Student: The target is a pentapeptide repeat-containing protein from Cyanophyceae: MIYQPNNSISIGGNAIGNNISAGGNIQGSPKSVVGGGSSEFNERQQLKSDLQEVQNILFTLRTEKPDISQSQEVAKLTRETSKPLQERLINAFVAGGKTAIEEFLDIPYVNVVVAAIEGWNS

The starting design is a 73-residue minibinder: SMSESERERRRKIRLQLAILAFKERQLKSDLRFLKRELRRSSSGGERREIRRYIRQVESNLTLIAKQRKALSQ

Backbone model:
């Protein structure tokens, strides 16, 4: 799974947005363990997985509170994501700008994710 | 007027459909990403791995389509 199993949205009962694992749970990390994949693919796959985790959090928030504000969403992302994830998103944004981030986001999430990254980088 | 238990049942179904639609959009995004990566890759091992992921995503999309159809009946 590209987005790894520990990030899956559970259908039928599990909390939405918590460890959606449909690409995230290869603890034997398929590329580092088998040693065959390129580091570029591994980096892009990690970035997509990180942005999927962020989108899962935002989907859950908007489902629970359809009128939630952007500042509330940014605050929740800050609390619910790890520092390493935040640093990887900052690094991707610095290297490739908004375009590098938006490639892996559905349109409704782009602005709030960019706002969060800009806040973390300031 | 609808009973309270029937309103709650309808809310649950609407939530389940929203979750499935979100998952489907994510799987379609994964499929687009994987197809791009397959075009970029020149390593036979990496290409086999990417094709394996594509098959898994396509299988999951088939399952989600069935689940959405069942809930819409």

Where do they meet?

Tutor: Every structure and outcome we discuss is computed rather than measured. The binder's first helix makes most of the contacts. Its Ile19 and Phe22 lie around target Phe59, while its Phe33 nestles among target Phe41, Arg44, Gln45, Lys48 and Phe104. Its second helix also reaches target Phe41. This design is our first template, the best so far, on which variants are built.

Student: What do the substitutions Q26R, R36Y and E37Y do?

Tutor: The variant is predicted to bind far worse, with no reliable pose. The tyrosines cannot form the original salt bridges to target Glu103 and Arg44, which may contribute.

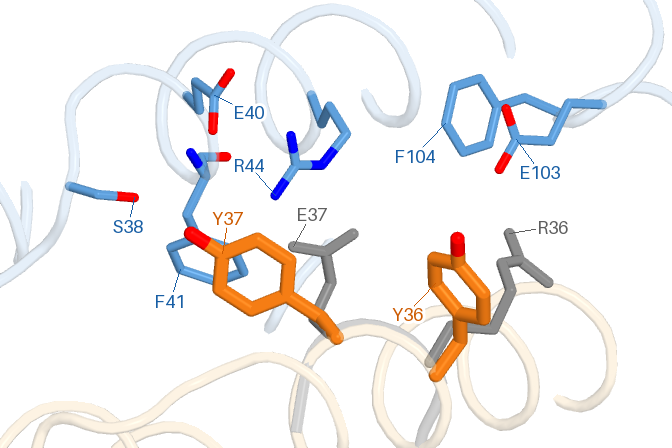
E37Y and R36Y overlaid on the template's pose near target Arg44 and Glu103, with old side chains gray, new ones orange and target residues blue. These views use one predicted model apiece and draw its polar contacts as dashes; some don't hold up in repeat predictions, and the text doesn't count them.

Student: And F22K, S43T, E49A and Y53W?

Tutor: These are computed to be highly unfavorable, leaving the binder's placement uncertain. Binder Phe22 rests against target Ile9, Phe59 and Tyr109, nonpolar surroundings that probably suit a charged lysine poorly.

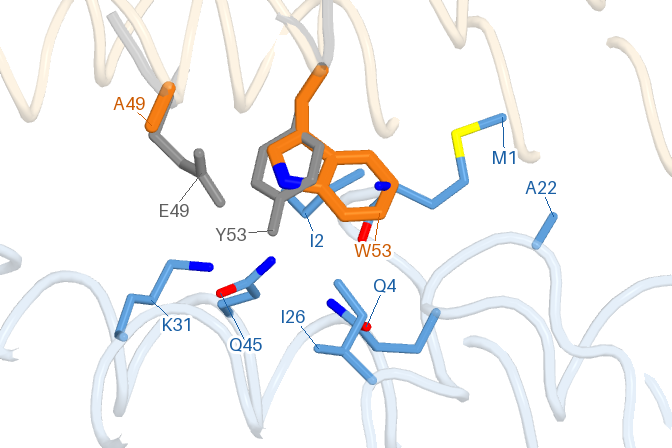
Y53W and E49A on the template's pose, near target Met1 and Ile26.

Student: What about K23F, Q26E, R40E and E46D?

Tutor: Predicted binding is much worse. In a shifted pose, binder Glu40 gains a salt bridge to target Arg44, but binder positions 26 and 46 lose hydrogen bonds to target Gln52, Asp106 and Ser38. Those losses may outweigh the better charge pairing.

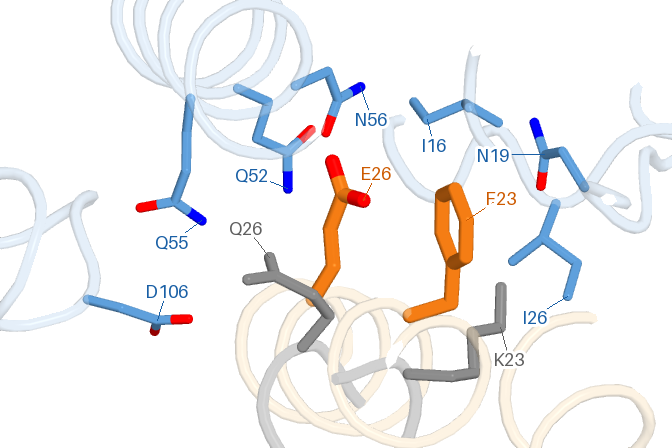
K23F and Q26E with target Ile16, Ile26 and Gln52.

Student: How do L15P, F22L, D30L and E37S fare?

Tutor: They are computed to be very unfavorable, and no dependable pose emerges. The binder gives up an aromatic ring and its acidic partners for target Lys48 and Arg44. Proline may also disrupt its first helix.

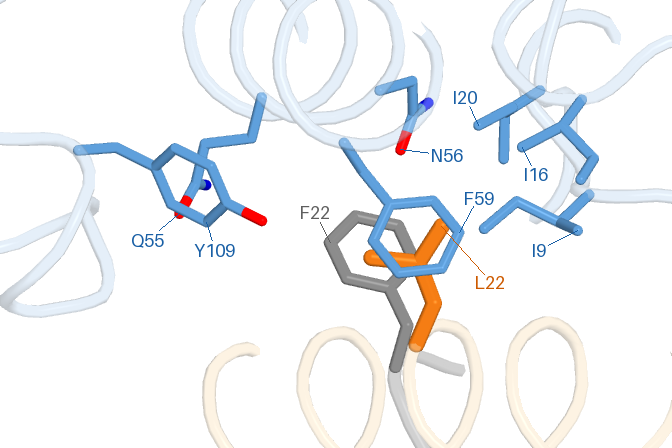
F22L on the template's pose, near target Phe59 and Tyr109.

Student: What happens with A18M, R25N, E46Q and I50L?

Tutor: This variant is predicted to bind far worse and cannot be placed with confidence. Binder Asn25 lacks the charge that paired arginine with target Asp106, and the changes at 46 and 50 may disturb packing around target Phe41.

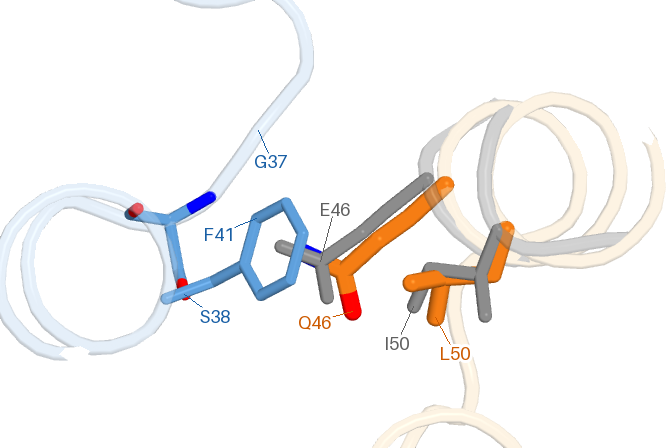
E46Q and I50L on the template's pose, near target Ser38 and Phe41.

Student: And A18V, E37D and E49M?

Tutor: The computed effect is strongly unfavorable, with no clear pose. Aspartate keeps the charge at binder position 37 but is shorter, so it may reach target Arg44 and Phe41 less well.

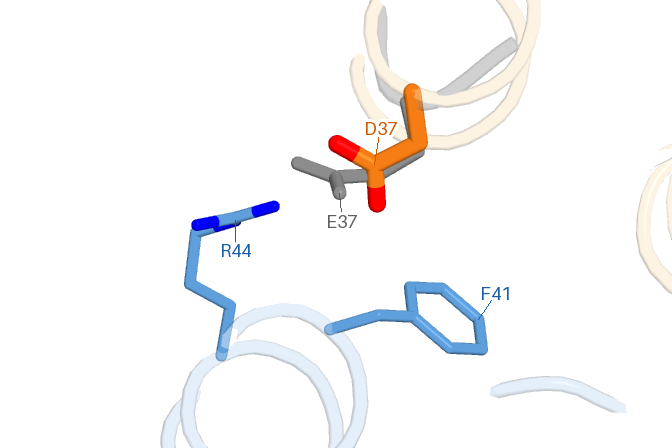
E37D on the template's pose, near target Phe41 and Arg44.

Student: What of K23F, E37L, E46D and Y53Q?

Tutor: Predicted binding is about the same, so the template stays. The binder sits differently, its Phe23 meeting target Tyr3, while the Arg44 salt bridge and Ser38 hydrogen bonds to the target disappear at positions 37 and 46. The contacts don't explain why that costs so little.

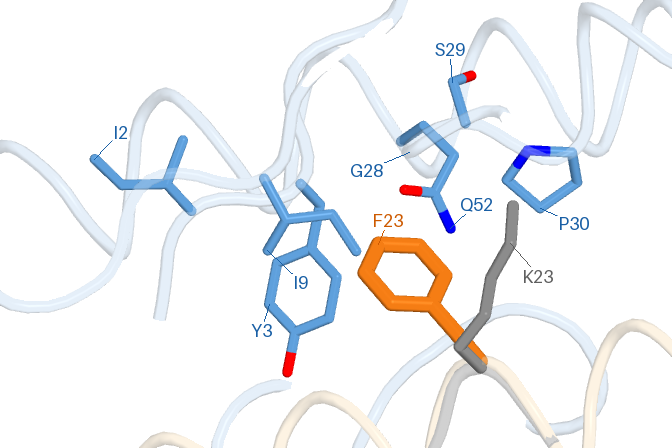
K23F near target Tyr3 and Ile9, with the old binder laid onto the new pose.

Student: How about L20F, S29N, F33L and E37H?

Tutor: Together they are computed to be very unfavorable, and the pose is unresolved. Leucine probably fills less of the space that binder Phe33 occupies between target Phe41 and Phe104, and histidine offers target Arg44 no negative charge.

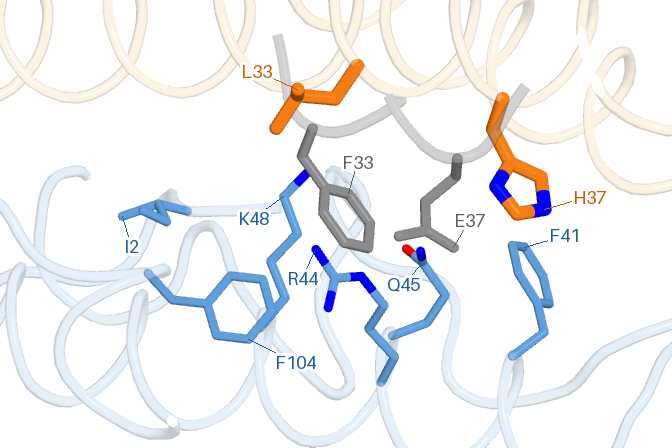
F33L and E37H with target Phe41, Arg44 and Phe104.

Student: And L15E, D30I, I50M and Y53F?

Tutor: Much worse binding is predicted, without a trustworthy pose. Isoleucine at binder position 30 removes the salt bridge to target Lys48 and offers no polar group in return, one possible cause.

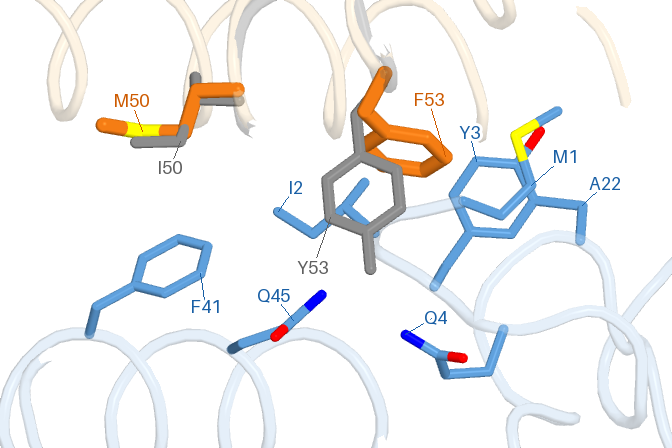
Y53F and I50M on the template's pose, near target Met1 and Phe41.

Student: What do L17K, R25K and N60D do?

Tutor: This variant is predicted to bind better and becomes the template. On the binder's second helix, Asn60 only grazed target Tyr3, whereas Asp60 lies against it and forms a hydrogen bond; carboxylates are good acceptors. Binder Lys25 touches target Asp106 without the former salt bridge, and binder Lys17 makes no lasting contact. The new bond may help, but the pose shifts and no substitution is tested alone.

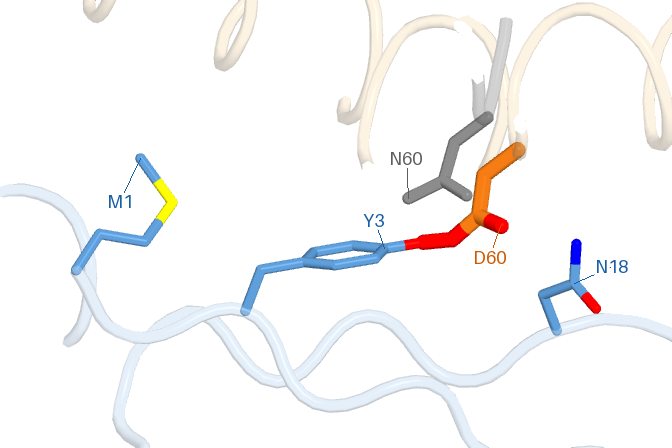
N60D with target Met1, Tyr3 and Asn18.

Student: What about Q26N, D30T, E37M and E46L?

Tutor: They are computed to be highly unfavorable, with no settled placement. The binder loses the acids paired with target Lys48 and Arg44, and its shorter Asn26 may not reach target Asp106.

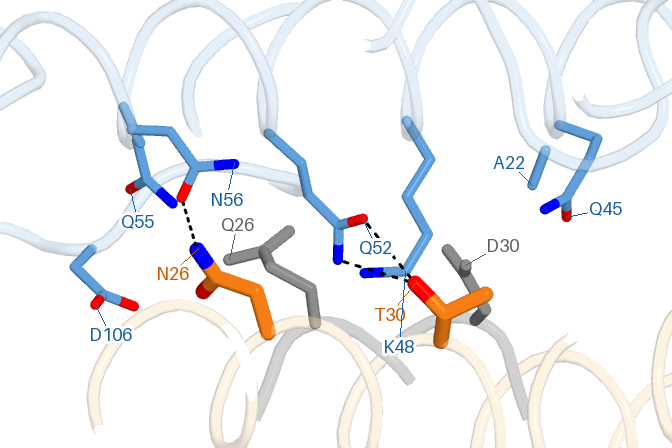
Q26N and D30T with target Lys48, Gln52 and Asp106.

Student: And Q16F, F22I and E37L?

Tutor: Binding is predicted to be far worse, and the pose is uncertain. E37L appeared earlier without overall harm, so suspicion falls more on the others. A branched isoleucine may not replace binder Phe22's flat ring against target Phe59 and Tyr109.

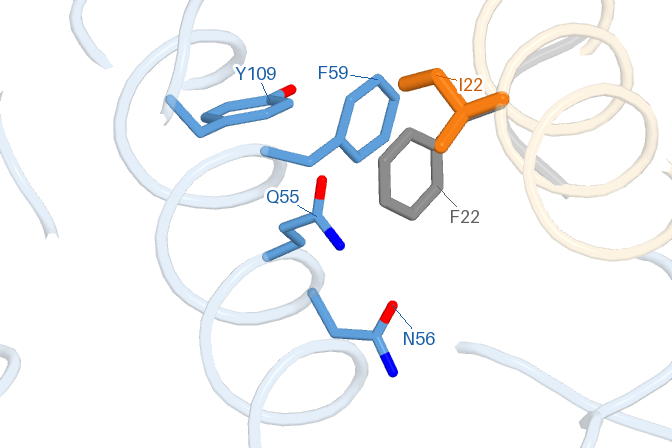
F22I on the template's pose, near target Phe59 and Tyr109.

Student: How do K25H, E37N and D60Y fare?

Tutor: The set is computed to be strongly unfavorable and yields no reliable pose. It replaces the binder's charged partners for target Asp106, Arg44 and Tyr3, and any of those losses could matter.

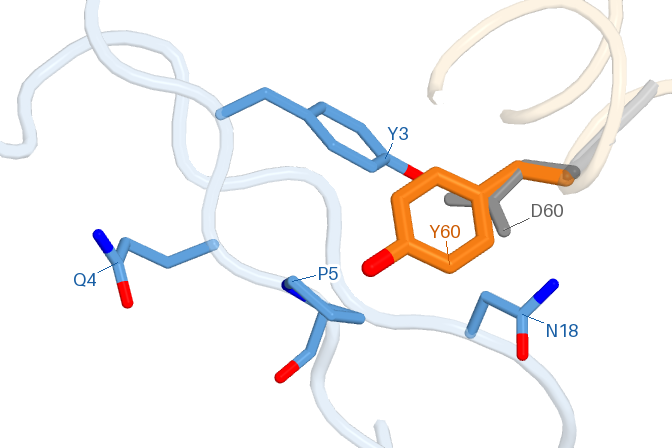
D60Y on the template's pose, near target Tyr3 and Asn18.

Student: What happens with Q26L, L34M and Y53I?

Tutor: The variant is predicted to bind much worse. Binder Leu26 cannot hydrogen-bond to target Asp106 and meets target Phe104 instead. As the pose shifts, binder Phe22 also moves toward Phe104, and binder Ile19 leaves target Ile9 and Phe59. The glutamine may help hold the helix in register.

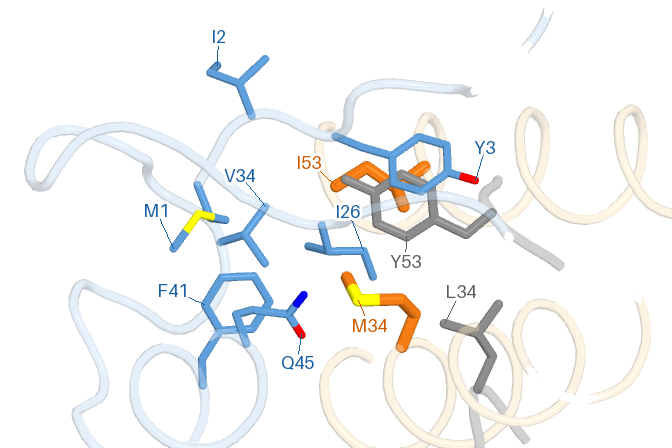
Y53I and L34M with target Phe41 and Gln45.

Student: And K23L, E49S and L63G?

Tutor: These are computed to be roughly neutral, so they are not carried forward. In a shifted pose, binder Leu23 keeps target Ile9 and adds Ile20, while binder Ile19 loses Ile9. Gains and losses may cancel.

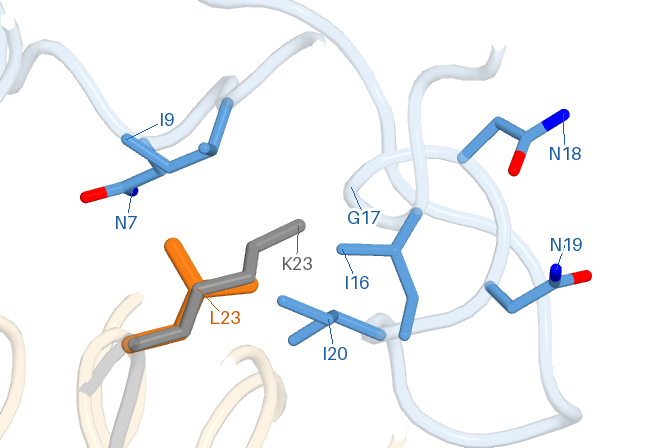
K23L with target Ile9 and Ile20.

Student: What of K12F, Q26F, E49N and Y53M?

Tutor: Far worse binding is predicted, with the placement unclear. A bulky, nonpolar Phe26 on the binder probably fits poorly where glutamine met target Gln52 and Asp106.

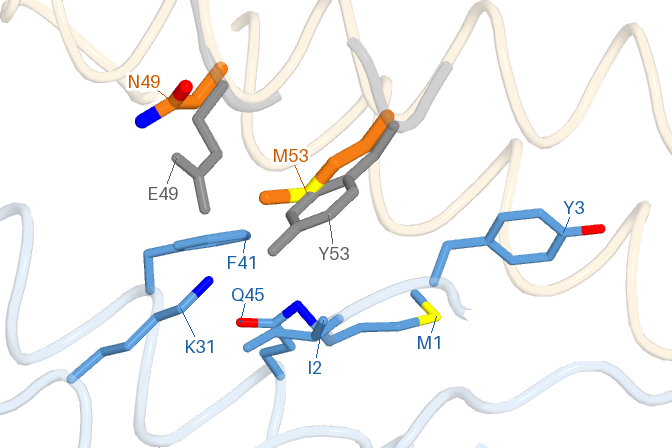
Y53M and E49N on the template's pose, near target Phe41 and Gln45.

Student: How about L15K, D30Y, R40K and Y53F?

Tutor: The combination is computed to be favorable and becomes the template. Binder Tyr30 trades the salt bridge with target Lys48 for packing against Lys48 and Gln45, plus a hydrogen bond to Gln45. Binder Phe53 settles against target Phe41 and Gln45, which tyrosine only brushed. With the pose shifted, binder position 15 moves from target Ile11 to Thr63, while binder Lys40 still puts a positive charge near target Arg44. The added aromatic packing plausibly helps, though Y53F also appeared in a much poorer variant.

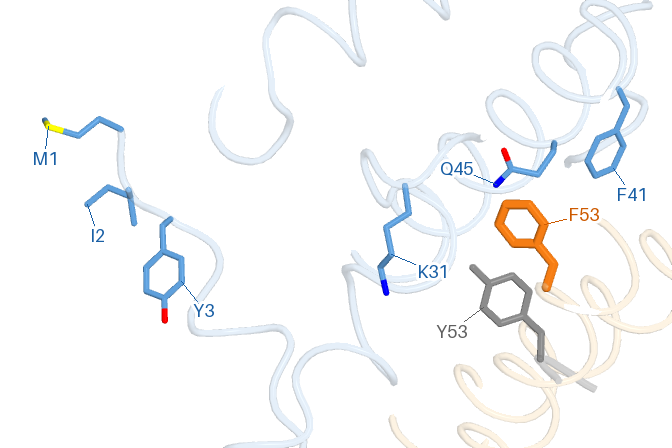
Y53F with target Phe41 and Gln45.

Student: And K15M, F22Y and E46G?

Tutor: This variant is predicted to bind far worse and lacks a dependable pose. Tyrosine's hydroxyl may be hard to accommodate beside target Phe59 and Tyr109. Glycine removes the binder side chain that hydrogen-bonds to target Ser38, and may loosen the second helix.

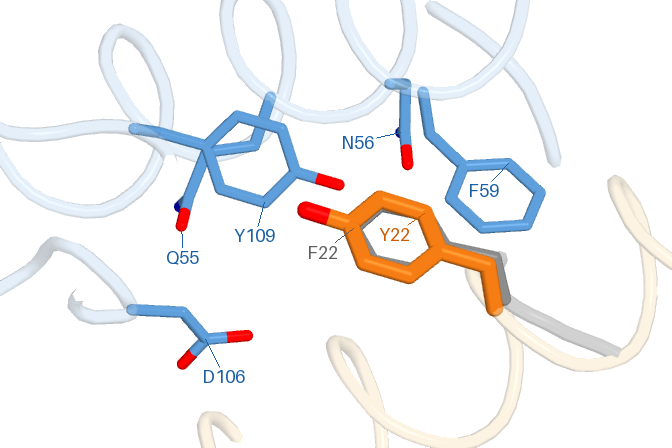
F22Y on the template's pose, near target Phe59 and Tyr109.

Student: Which design is best overall?

Tutor: The one carrying L15K, L17K, R25K, D30Y, R40K, Y53F and N60D: SMSESERERRRKIRKQKAILAFKEKQLKSYLRFLKRELRKSSSGGERREIRRFIRQVESDLTLIAKQRKALSQ

It is predicted to bind far better than the start, with a confidently modelled interface. In this pose, binder Asp60 hydrogen-bonds to target Ser21.

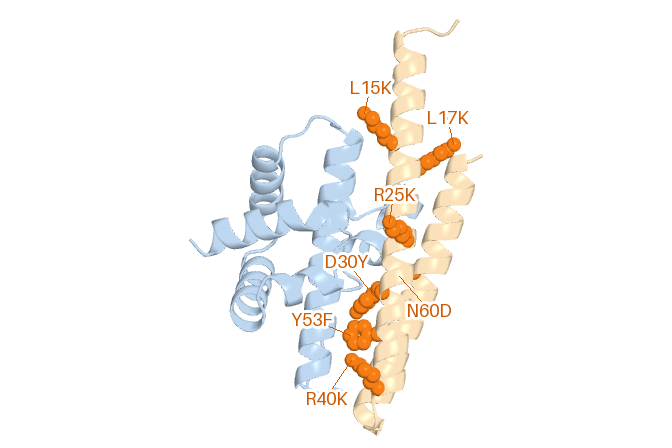
The final complex, with the target pale blue, the binder pale orange and side chains that differ from the start as orange spheres.

Student: So what does this target want from a binder?

Tutor: The predictions favor two clusters of nonpolar and aromatic side chains. Binder Ala18, Ile19 and Phe22 gather around target Phe59. Binder Tyr30, Phe33, Leu34, Ile50 and Phe53 cover the patch around target Phe41, Gln45 and Lys48, with Tyr30 adding a hydrogen bond.

They also favor polar partners around those clusters: binder Gln26 beside target Gln52, a positive residue at 25 for target Asp106, glutamates at 37 and 46 for target Arg44 and Ser38, and a hydrogen-bond acceptor at 60.

They argue against replacing binder Phe22 or Gln26, since every variant doing so is predicted to bind far worse, and more tentatively against shrinking Phe33 or putting proline in the first helix. Substitutions always came in groups, so each of these preferences remains an inference.